How does a small protein hold on to a surface that is partly bare backbone and partly grease? This site, on a bacterial uroporphyrinogen decarboxylase (URO-D) domain-containing protein, sets the hydrogen-bonding edge of a strand beside a helix that mixes hydrophobic and acidic side chains. A binder has to cover the nonpolar parts while finding partners for the polar groups it takes out of water.

The target's sequence is: MGPIDWSAIKEKTAAIRQSGELPVGSLEHGHLFLRLSYLRGYERLLYDMADGDRRLWQSIEMVEAFSLGIVRRYVDLGVAMMRYPEDLGMQRGPMLSPGHFRQHIKPVYERLMAPARAAGCLVHMHSDGDLRDLVDDLVVSGVDALNLQDLVNGIDWIAARLKGRVCIDLDIDRQSITRFGSPEQIDGLIRAEVQKLGSPAGGLMMIYGLYPGVPLENVQALMDALERYATFYS

The starting design, a 79-residue minibinder, is: MSEEERELEEEFEEFLERVEEVLEEYRGQLRVGWVPLSDGGIEITFVPPASPEDEEIFRALMQALREAMEEVRRRRRRR

Predicted starting complex, target first:
Amino acid sequence: MGPIDWSAIKEKTAAIRQSGELPVGSLEHGHLFLRLSYLRGYERLLYDMADGDRRLWQSIEMVEAFSLGIVRRYVDLGVAMMRYPEDLGMQRGPMLSPGHFRQHIKPVYERLMAPARAAGCLVHMHSDGDLRDLVDDLVVSGVDALNLQDLVNGIDWIAARLKGRVCIDLDIDRQSITRFGSPEQIDGLIRAEVQKLGSPAGGLMMIYGLYPGVPLENVQALMDALERYATFYS
Amino acid sequence: MSEEERELEEEFEEFLERVEEVLEEYRGQLRVGWVPLSDGGIEITFVPPASPEDEEIFRALMQALREAMEEVRRRRRRR
């Protein structure tokens, strides 16, 4: 990890505020769990968690102290939102047990989010994968907005468990319906997502990554659907 | 990689260039914005409009993106 140029970040933050956009701070993607996994190895990390290895806890303390310093500097710069990007899920199920999450990871998230929350910053978290077994713990840790995948987690599940609790920052799937579906299927997907996850009070944002491999006709159908349903609750 | 696959990638790259130009014209008017991704894509956040002014901007953006896609396709056919 290279040195952070705080003077450049300060200038960028001030310029963003002057433009009327919201200034945002962020930890690096994978700031805790993925970093531990990278440094130790995924399987070895899980064994260490199961064994209660003291060296694991020392590593966690070091990563936390580094990340907390970054959080505090962004808060001091007056950012409106602080992002905590991670990946905690697989295609099916979480990457670690809920018990190990609560024991080793959740307390760190709580301490890293606390300064931002105390300063009135919105707390934004990203994670790929199936979060369904971890999400209640994530919400109570202080997350205001959660970026998560629509189809991996399931639209009906997201509606039942997250609507009204956090702002849903919905990552629209690029691997199935928008890639291989018909315009009608894409329209039906977007309508269902807006209808089920949106509300007159807001609470829904939708993200799509434009990558090669999705036919341009399907991108057009997606854009048309986003436009068609943009004012569904207006 | 086949010739057809290479041509589709080139078409998509042209589209992404046009998308970036359109998004830059609307910088500061999008609530959450867009970011280039390290592997060559662009991530766009779509926030439902909250006012008639936001709705007008949103629809203008979507029309500009549609026109960019059509322009890329016209260029491909002329080749």
């Amino acid at each position: 990890m290279g040195p952070i140029d705080w003077s450049a970040i300060k200038e960028k933050t001030a310029a963003i505020r002057q433009s009327g956009e919201l200034p945002v701070g962020s930890l690096e993607h994978g700031h805790l769990f993925l970093r531990l996994s990278y440094l130790r190895g995924y399987e070895r990390l899980l064994y260490d968690m199961a064994d209660g290895d003291r060296r694991l806890w020392q590593s966690i303390e070091m990563v936390e102290a580094f990340s907390l310093g970054i959080v505090r500097r962004y808060v001091d710069l007056g950012v409106a939102m602080m992002r905590y990007p991670e990946d905690l899920g697989m295609q099916r199920g979480p990457m670690l047990s809920p018990g190990h999450f609560r024991q080793h990871i959740k307390p760190v998230y709580e301490r890293l989010m606390a300064p931002a929350r105390a300063a009135g910053c919105l707390v934004h978290m990203h994670s790929d994968g199936d979060l369904r077994d971890l999400v209640d713990d994530l919400v109570v840790s202080g997350v205001d907005a959660l970026n998560l995948q629509d189809l991996v987690n399931g639209i009906d599940w997201i509606a039942a468990r997250l609507k009204g609790r956090v702002c849903i920052d919905l990552d629209i799937d690029r691997q199935s319906i928008t890639r291989f579906g018909s315009p009608e299927q894409i329209d039906g997907l977007i309508r269902a997502e807006v209808q089920k996850l949106g509300s007159p009070a807001g609470g829904l944002m939708m993200i799509y990554g434009l990558y090669p491999g999705v036919p341009l006709e399907n991108v057009q159908a997606l854009m048309d659907a986003l436009e068609r349903y943009a004012t569904f609750y207006s | 990689m086949s010739e057809e696959e290479r041509e589709l990638e080139e078409e998509f790259e042209e589209f992404l260039e046009r998308v970036e130009e359109v998004l830059e014209e609307y910088r500061g008017q999008l609530r959450v914005g867009w970011v280039p991704l390290s592997d060559g894509g662009i991530e766009i956040t779509f926030v439902p409009p909250a006012s008639p002014e936001d709705e007008e901007i949103f629809r203008a953006l979507m029309q500009a993106l549609r026109e960019a896609m059509e322009e890329v396709r016209r260029r491909r056919r002329r080749r």

Every structure and every shift in binding described here comes from computation, and none has been checked by experiment.

At the start, binder residues Ile42, Ile44 and Phe46, on its second strand, form backbone hydrogen bonds with target Leu210, Tyr208 and Met206. The binder's first helix covers the region around target Leu210, and its second lies along the target helix running from Leu216 to Thr231. Substitutions are always in the binder, and any residue numbered above 79 is the target's. Each candidate is built on and compared with the working design, meaning the best so far.

Is p.Leu8Glu/p.Glu55Ala affinity-enhancing, affinity-reducing or neutral? It is predicted to be strongly affinity-enhancing, and it becomes the working design. Position 8, in the first helix, has no lasting contact with the target as either residue. Position 55, in the second helix, rests against target Thr231 before and after. Elsewhere, binder Phe15 and Ile42 gain contact with Leu210, and Pro48 with Leu204, while Phe12 and Leu16 give up some packing. Alanine may spare the cost of holding a charge against an acidic helix, but the two substitutions cannot be credited separately.

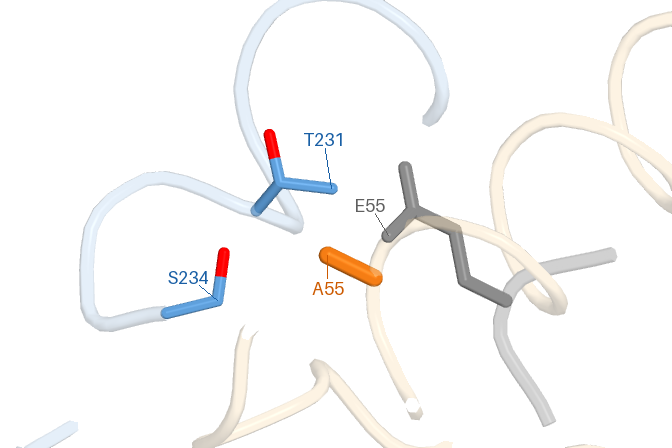
The p.Glu55Ala site is shown with target Thr231 and Ser234, the old side chain in gray, the new in orange and target residues in blue. Only one of the repeated predictions is pictured each time, with dashes for its possible hydrogen bonds; some don't hold up in repeat predictions, and the text doesn't count them.

Does p.Pro48Leu/p.Leu65Met disrupt association with the target? Yes, the modelled association is weaker, so the candidate is dropped. Pro48, in the loop after the binder's second strand, lies against target Leu204, Met206 and Ala230. Leucine keeps these neighbours, reaches Val194 and adds a backbone hydrogen bond with Leu204. Position 65, in the second helix, meets Met223 either way. Although binder Pro49 loses Ser234, the contacts do not readily explain the decline.

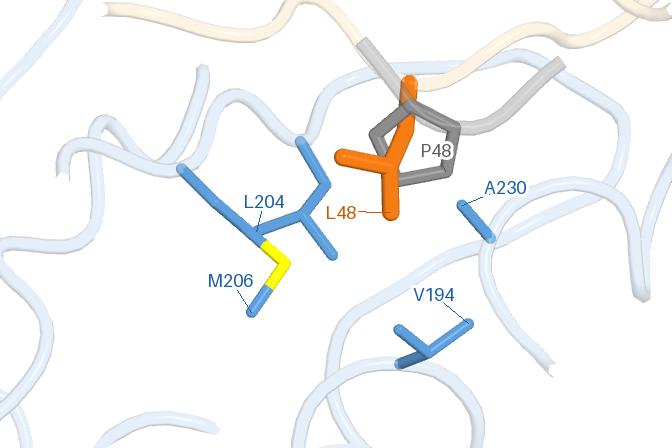
The p.Pro48Leu site appears among target Val194, Leu204, Met206 and Ala230.

Would you expect p.Thr45Ser/p.Pro48Leu to destabilise the complex? Yes, it is computed to be less stable, and the working design stands. Leu48 makes the same additional contacts as before. On the binder strand, serine lacks threonine's methyl group, and firm contact with target Met205 and Ile207 gives way to a light brush with Met206 and Ile207. Binder Phe46 also loses Met223. Either substitution could contribute, though Leu48 is the one shared with the previous candidate.

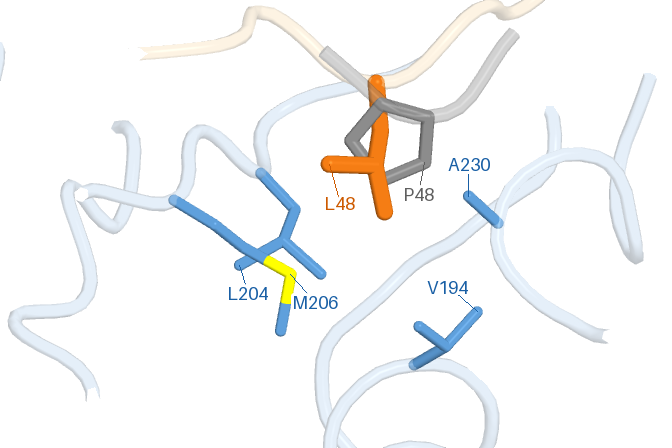
Target Val194, Leu204, Met206 and Ala230 surround p.Pro48Leu in this candidate.

Should p.Pro49Leu/p.Met62His be called a gain, a loss or neutral for binding? A large predicted loss, so it is set aside. Binder Pro49 fits against target Ala230, Thr231 and Ser234, whereas leucine in this loop only grazes Ala230 and Ser234. In the second helix, Met62 covers Met223, Leu226 and Glu227. Histidine gives up Leu226 but hydrogen-bonds to Tyr208, Glu227 and the backbone of Met223. Such bonds replace others made with water, and they may not repay the loss of the loop's fit.

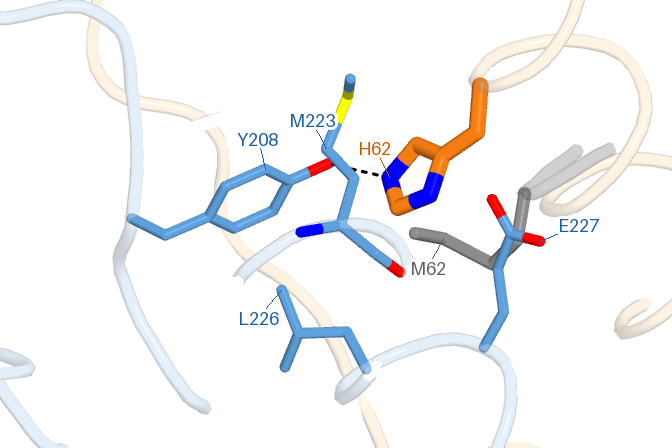
The p.Met62His site is drawn with target Tyr208, Met223, Leu226 and Glu227.

Is binding gained or reduced with p.Ile44Tyr/p.Arg73Pro? Greatly reduced, according to the prediction, and neither substitution is kept. Binder Ile44 pairs with the backbone of target Tyr208 and leans on Leu210, while Arg73 only skims Glu217 and Gln220. The candidate cannot be placed reliably on the target, so its new contacts are unknown. Tyrosine may be too bulky for the middle of the paired strand, and proline, having no amide hydrogen, may distort the second helix.

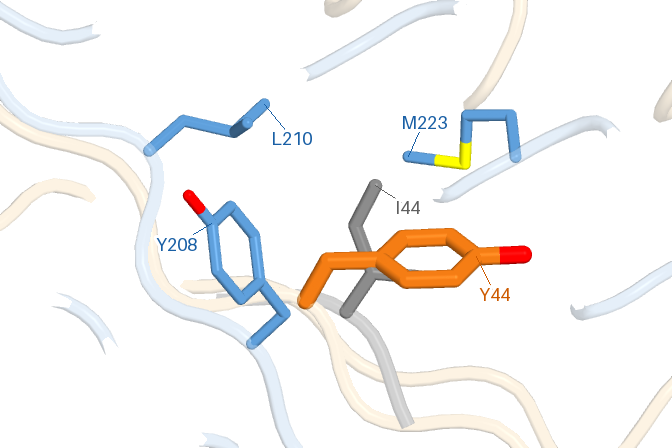
The p.Ile44Tyr site is shown beside target Tyr208, Leu210 and Met223.

How would you classify the effect of p.Phe12Leu/p.Pro49Asn on affinity? As affinity-reducing in the model, which leaves the working design unchanged. Phe12, in the binder's first helix, spans target Leu210, Tyr211, Pro212 and Val214. The smaller leucine misses Tyr211, and nearby Phe15 and Val19 lose Leu210, although Leu16 gains it. Asn49 exchanges proline's packing for hydrogen bonds to the backbones of Ser199 and Ala230. Poorer nonpolar coverage at either site is a plausible cause.

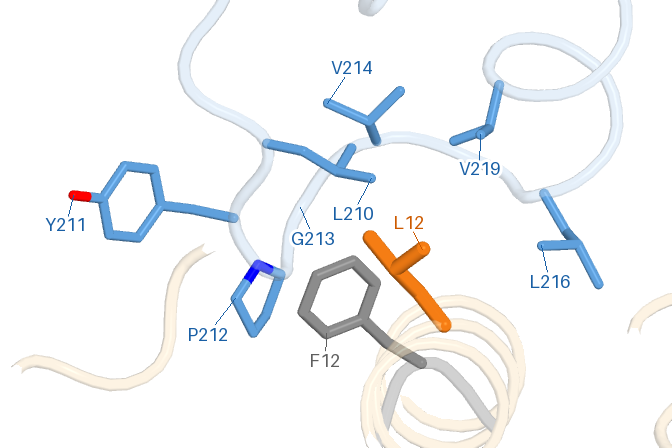
With the old binder laid onto the new pose, p.Phe12Leu is seen near target Leu210, Tyr211, Pro212 and Val214.

Does p.Phe15Trp/p.Phe46Glu/p.Ser51Asn disrupt the binder's association? Yes, severe disruption is predicted, and the candidate is discarded. Glu46 retains the strand's backbone bond with target Met206 but loses the ring's contacts with Met223 and Leu226, a hydrophobic patch that probably suits a carboxylate poorly. In the first helix, Trp15 keeps Leu210 but trades Leu216 and Val219 for Tyr211 and Pro212. Loop position 51 leaves the fringe of Ser234 and bonds to the backbone of Ala201. The whole binder sits differently, which makes blame hard to assign.

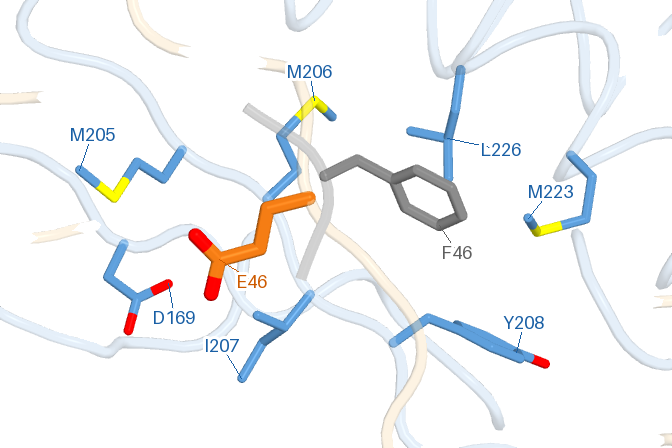
The p.Phe46Glu site appears with target residues including Met206, Tyr208, Met223 and Leu226.

Would p.Leu37Ile/p.Phe58Leu be likely to destabilise the complex? Yes, its computed stability falls sharply, so the working design stays. On the binder's first strand, Leu37 only brushes target Arg174 and Leu210, while isoleucine settles against Tyr211. In the second helix, Phe58 rests on Ala230, which leucine scarcely reaches, and binder Pro48 loses Leu204 and Met206. The aromatic ring may therefore support the neighbouring loop as well as cover the small alanine.

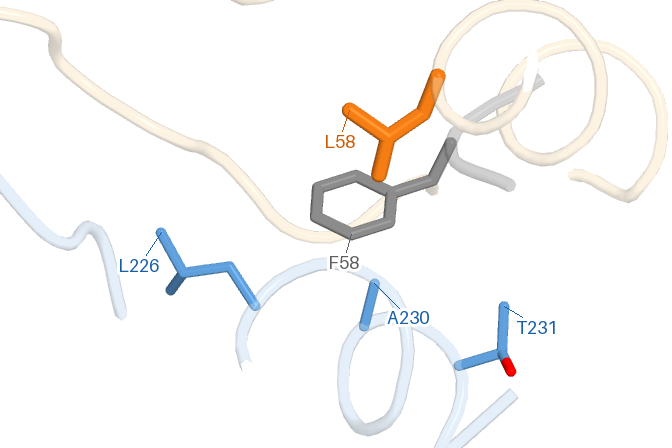
The p.Phe58Leu site faces target Leu226, Ala230 and Thr231.

Does p.Thr45Ser/p.Met62His/p.Met69Leu count as a gain, a loss or neutral? It is a predicted gain in binding, and all three substitutions enter the working design. In the binder's second helix, Leu69 keeps methionine's contacts with target Val219 and Gln220 and adds Leu216. Ser45 again makes only slight contact, and His62 retains just Glu227 of methionine's partners. Elsewhere, binder Leu16 gains Leu210, Leu37 gains Tyr211 and Ile44 gains Tyr208, though some other packing is lost.

A snug fit of branched leucine against the target helix is an attractive explanation, but it is not tested alone. Ser45 and His62 have each appeared in a losing candidate, a reminder that a group's outcome need not describe every member.

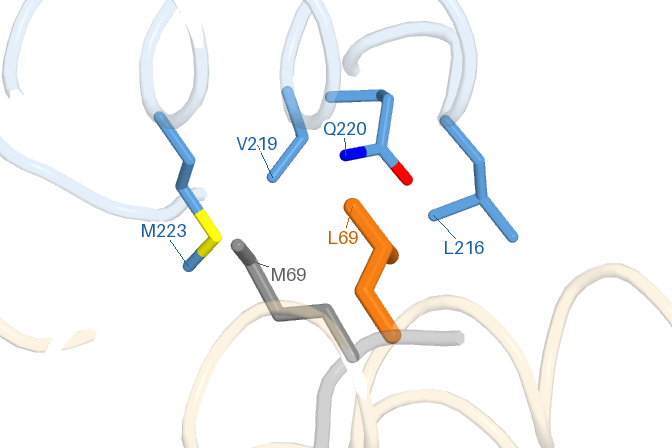
The p.Met69Leu site is drawn against target Leu216, Val219, Gln220 and Met223.

With p.Arg27Lys/p.Pro48Leu/p.Ala50Arg, is binding gained or reduced? The model has it reduced, and nothing is carried forward. Binder position 27, in the first helix, remains at the edge of contact with target Glu21. In the loop, Arg50 lies against Ala201 and Gly202, whereas alanine skims Tyr233 and Ser234. Leu48 again bonds to Leu204 and reaches Val194, Ala230 and Tyr233, but it loses proline's contact with Met206. A wider reach apparently need not mean a better fit.

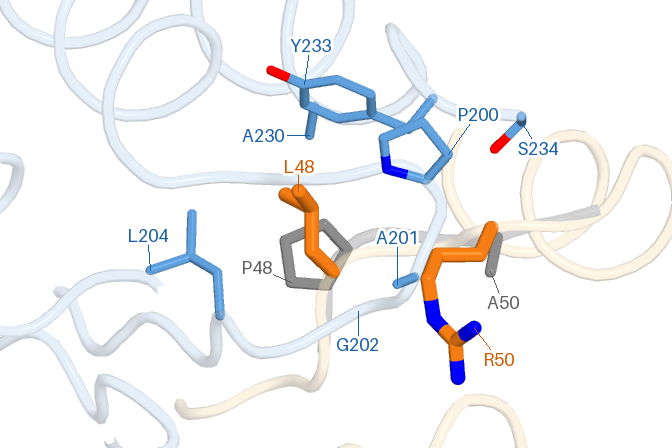
The p.Pro48Leu/p.Ala50Arg sites appear with target Ala201, Gly202, Leu204, Ala230, Tyr233 and Ser234.

Does p.Val32Ile/p.Pro48Leu/p.Leu65Met enhance affinity, reduce it or leave it alone? It reduces predicted affinity and is not adopted. Position 32, on the binder's first strand, has no stable target contact in either form, and position 65 stays on target Met223. Leu48 once more gains Val194, Ala230 and the Leu204 backbone bond while losing Met206. Farther away, the salt bridge from binder Glu43 to Arg174 disappears, as does Leu69's contact with Val219, and these losses may contribute.

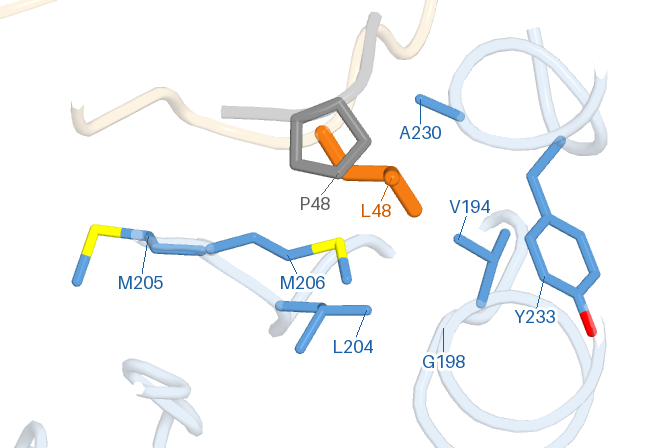
The p.Pro48Leu site is shown with target residues including Val194, Leu204, Met206 and Ala230.

Is association disrupted by p.Ser45Val/p.His62Ala/p.Leu69Ala? Yes, it is computed to be much weaker, and the working design is retained. Val45 makes firmer contact with target Ile207 than serine does, and Ala62 still meets Glu227. Ala69, however, keeps only Gln220, losing Leu216 and Val219. Shortening two side chains on the binder's second helix probably leaves this face underfilled, with the clearest loss of contact at position 69.

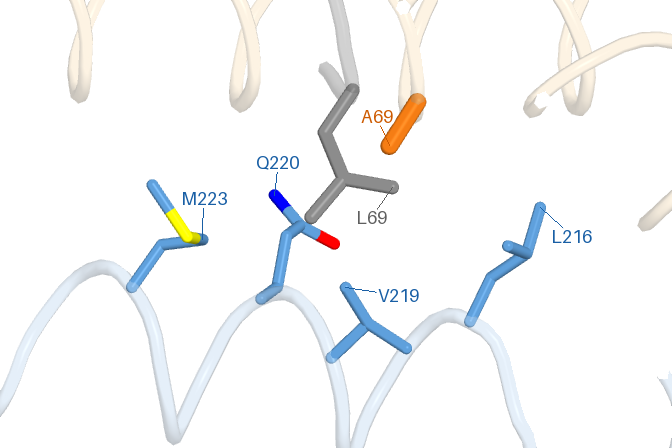
The p.Leu69Ala site lies opposite target Leu216, Val219, Gln220 and Met223.

Should we expect p.Glu9Leu/p.Pro48Leu to destabilise the complex? Yes, the modelled complex is less stable, and the candidate is dropped. Binder position 9, in the first helix, makes no persistent target contact before or after, while Leu48 repeats its exchange of Met206 for Val194, Ala230 and a bond to Leu204. Leu48 is never tested alone, but it accompanies a decline with every set of partners. One inference is that proline's rigid ring holds the loop in a useful shape, which matters more than the added contacts.

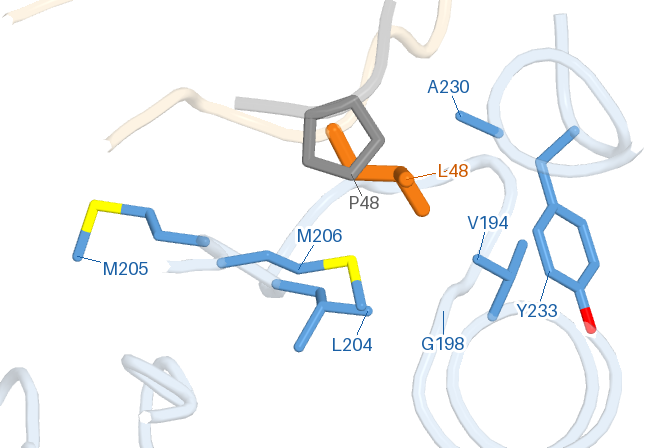
Target Val194, Leu204, Met206, Ala230 and Tyr233 frame the p.Pro48Leu site.

Would you label p.Ser51His/p.Arg76Phe a gain, a loss or neutral? A loss of predicted binding, so neither substitution stays. Binder loop position 51 only grazes target Ser234 with either side chain. Arg76, late in the second helix, lies against Leu216, but phenylalanine finds no steady partner, and binder Val72 loses Leu216 too. Arginine's long, flexible stem may supply nonpolar contact where a rigid ring cannot reach.

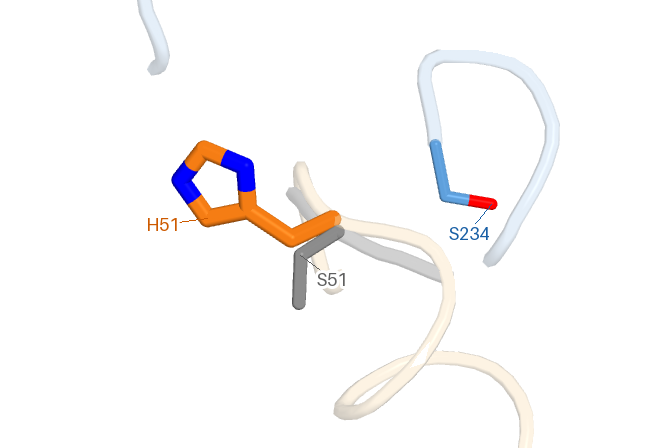
The p.Ser51His site is drawn beside target Ser234.

Does binding rise or fall with p.Glu43Asn/p.Phe46Trp/p.Arg66His? It is expected to fall steeply, and the working design holds. On the binder strand, Asn43 keeps target Ile207 and escapes the like charge of Asp171, but forfeits the salt bridge to Arg174. Trp46 preserves the backbone pairing and touches Tyr208 and Leu226, yet loses its packing against Met206, as does binder Pro48. In the second helix, His66 replaces salt bridges to Asp224 and Glu227 with hydrogen bonds to Gln220 and Asp224. Lost charge pairing and an oversized ring could both matter.

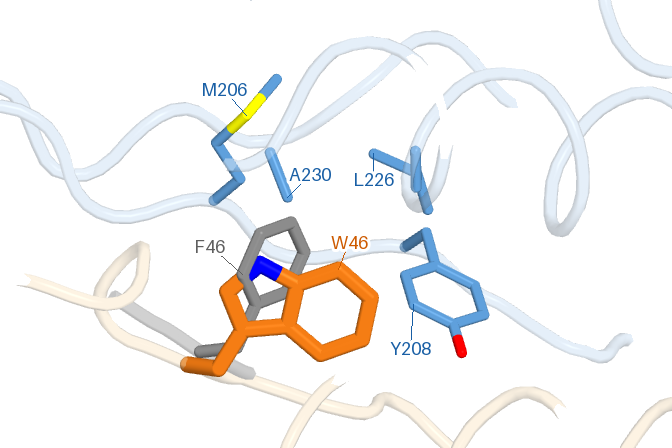
The p.Phe46Trp site sits among target Met206, Tyr208, Leu226 and Ala230.

Is p.Gly40Phe/p.Pro52Ile/p.Phe58Leu best classed as enhancing, reducing or neutral for affinity? Strongly reducing, by prediction, and it is not kept. At the start of the binder's second strand, Gly40 skims target Pro212, and phenylalanine adds only glancing contact with Leu210 and Tyr211. Ile52, opening the second helix, loses proline's faint touch on Ser234. Leu58 again has little hold on Ala230, while binder Pro49 and Ala55 lose Thr231. Both candidates carrying Leu58 fare badly, which suggests, without isolating it, a need for the ring.

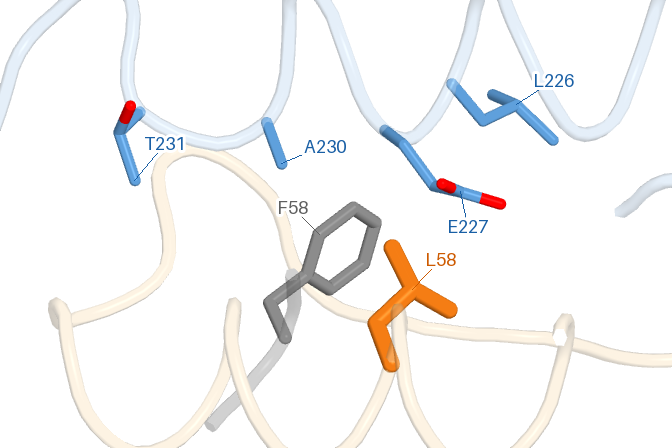
The p.Phe58Leu site is shown with target Leu226, Glu227, Ala230 and Thr231.

The best design overall carries p.Leu8Glu/p.Thr45Ser/p.Glu55Ala/p.Met62His/p.Met69Leu. It is predicted to bind far better than the starting design, and its interface is modelled with confidence.

Its sequence is: MSEEEREEEEEFEEFLERVEEVLEEYRGQLRVGWVPLSDGGIEISFVPPASPEDAEIFRALHQALREALEEVRRRRRRR

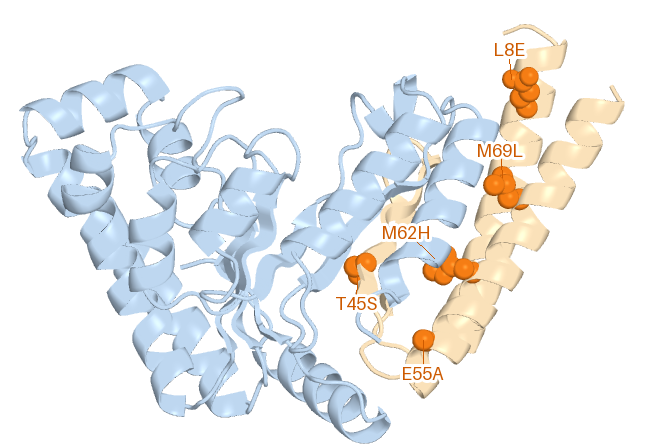
The whole final complex is shown with the target in pale blue, the binder in pale orange and the side chains that differ from the start as orange spheres.

What, then, does this target want from a binder? The predictions favor a strand that pairs with target Leu210, Tyr208 and Met206 through binder Ile42, Ile44 and Phe46, with hydrophobic cover on both sides. Binder Phe12, Phe15, Leu16 and Val19 gather around target Leu210. Along the target helix, the favored design places a small Ala55 on Thr231, an aromatic Phe58 on Ala230, and aliphatic Leu65 and Leu69 over Met223, Val219 and Leu216. It keeps rigid prolines at 48 and 49, and it matches charges, pairing binder Glu43 with Arg174 and binder Arg66 with Asp224 and Glu227. Serine at 45 and histidine at 62 are accommodated in this setting.

Because the substitutions come in groups, each warning is an inference. The predictions lean against replacing the loop prolines, shrinking Phe12, Phe58 or Leu69, putting a charge or a larger ring at 46, and removing the salt bridges. They also discourage crowding position 44 or putting proline within the second helix. Extra hydrogen bonds or contacts, bought at the expense of those features, do not bring better predicted binding.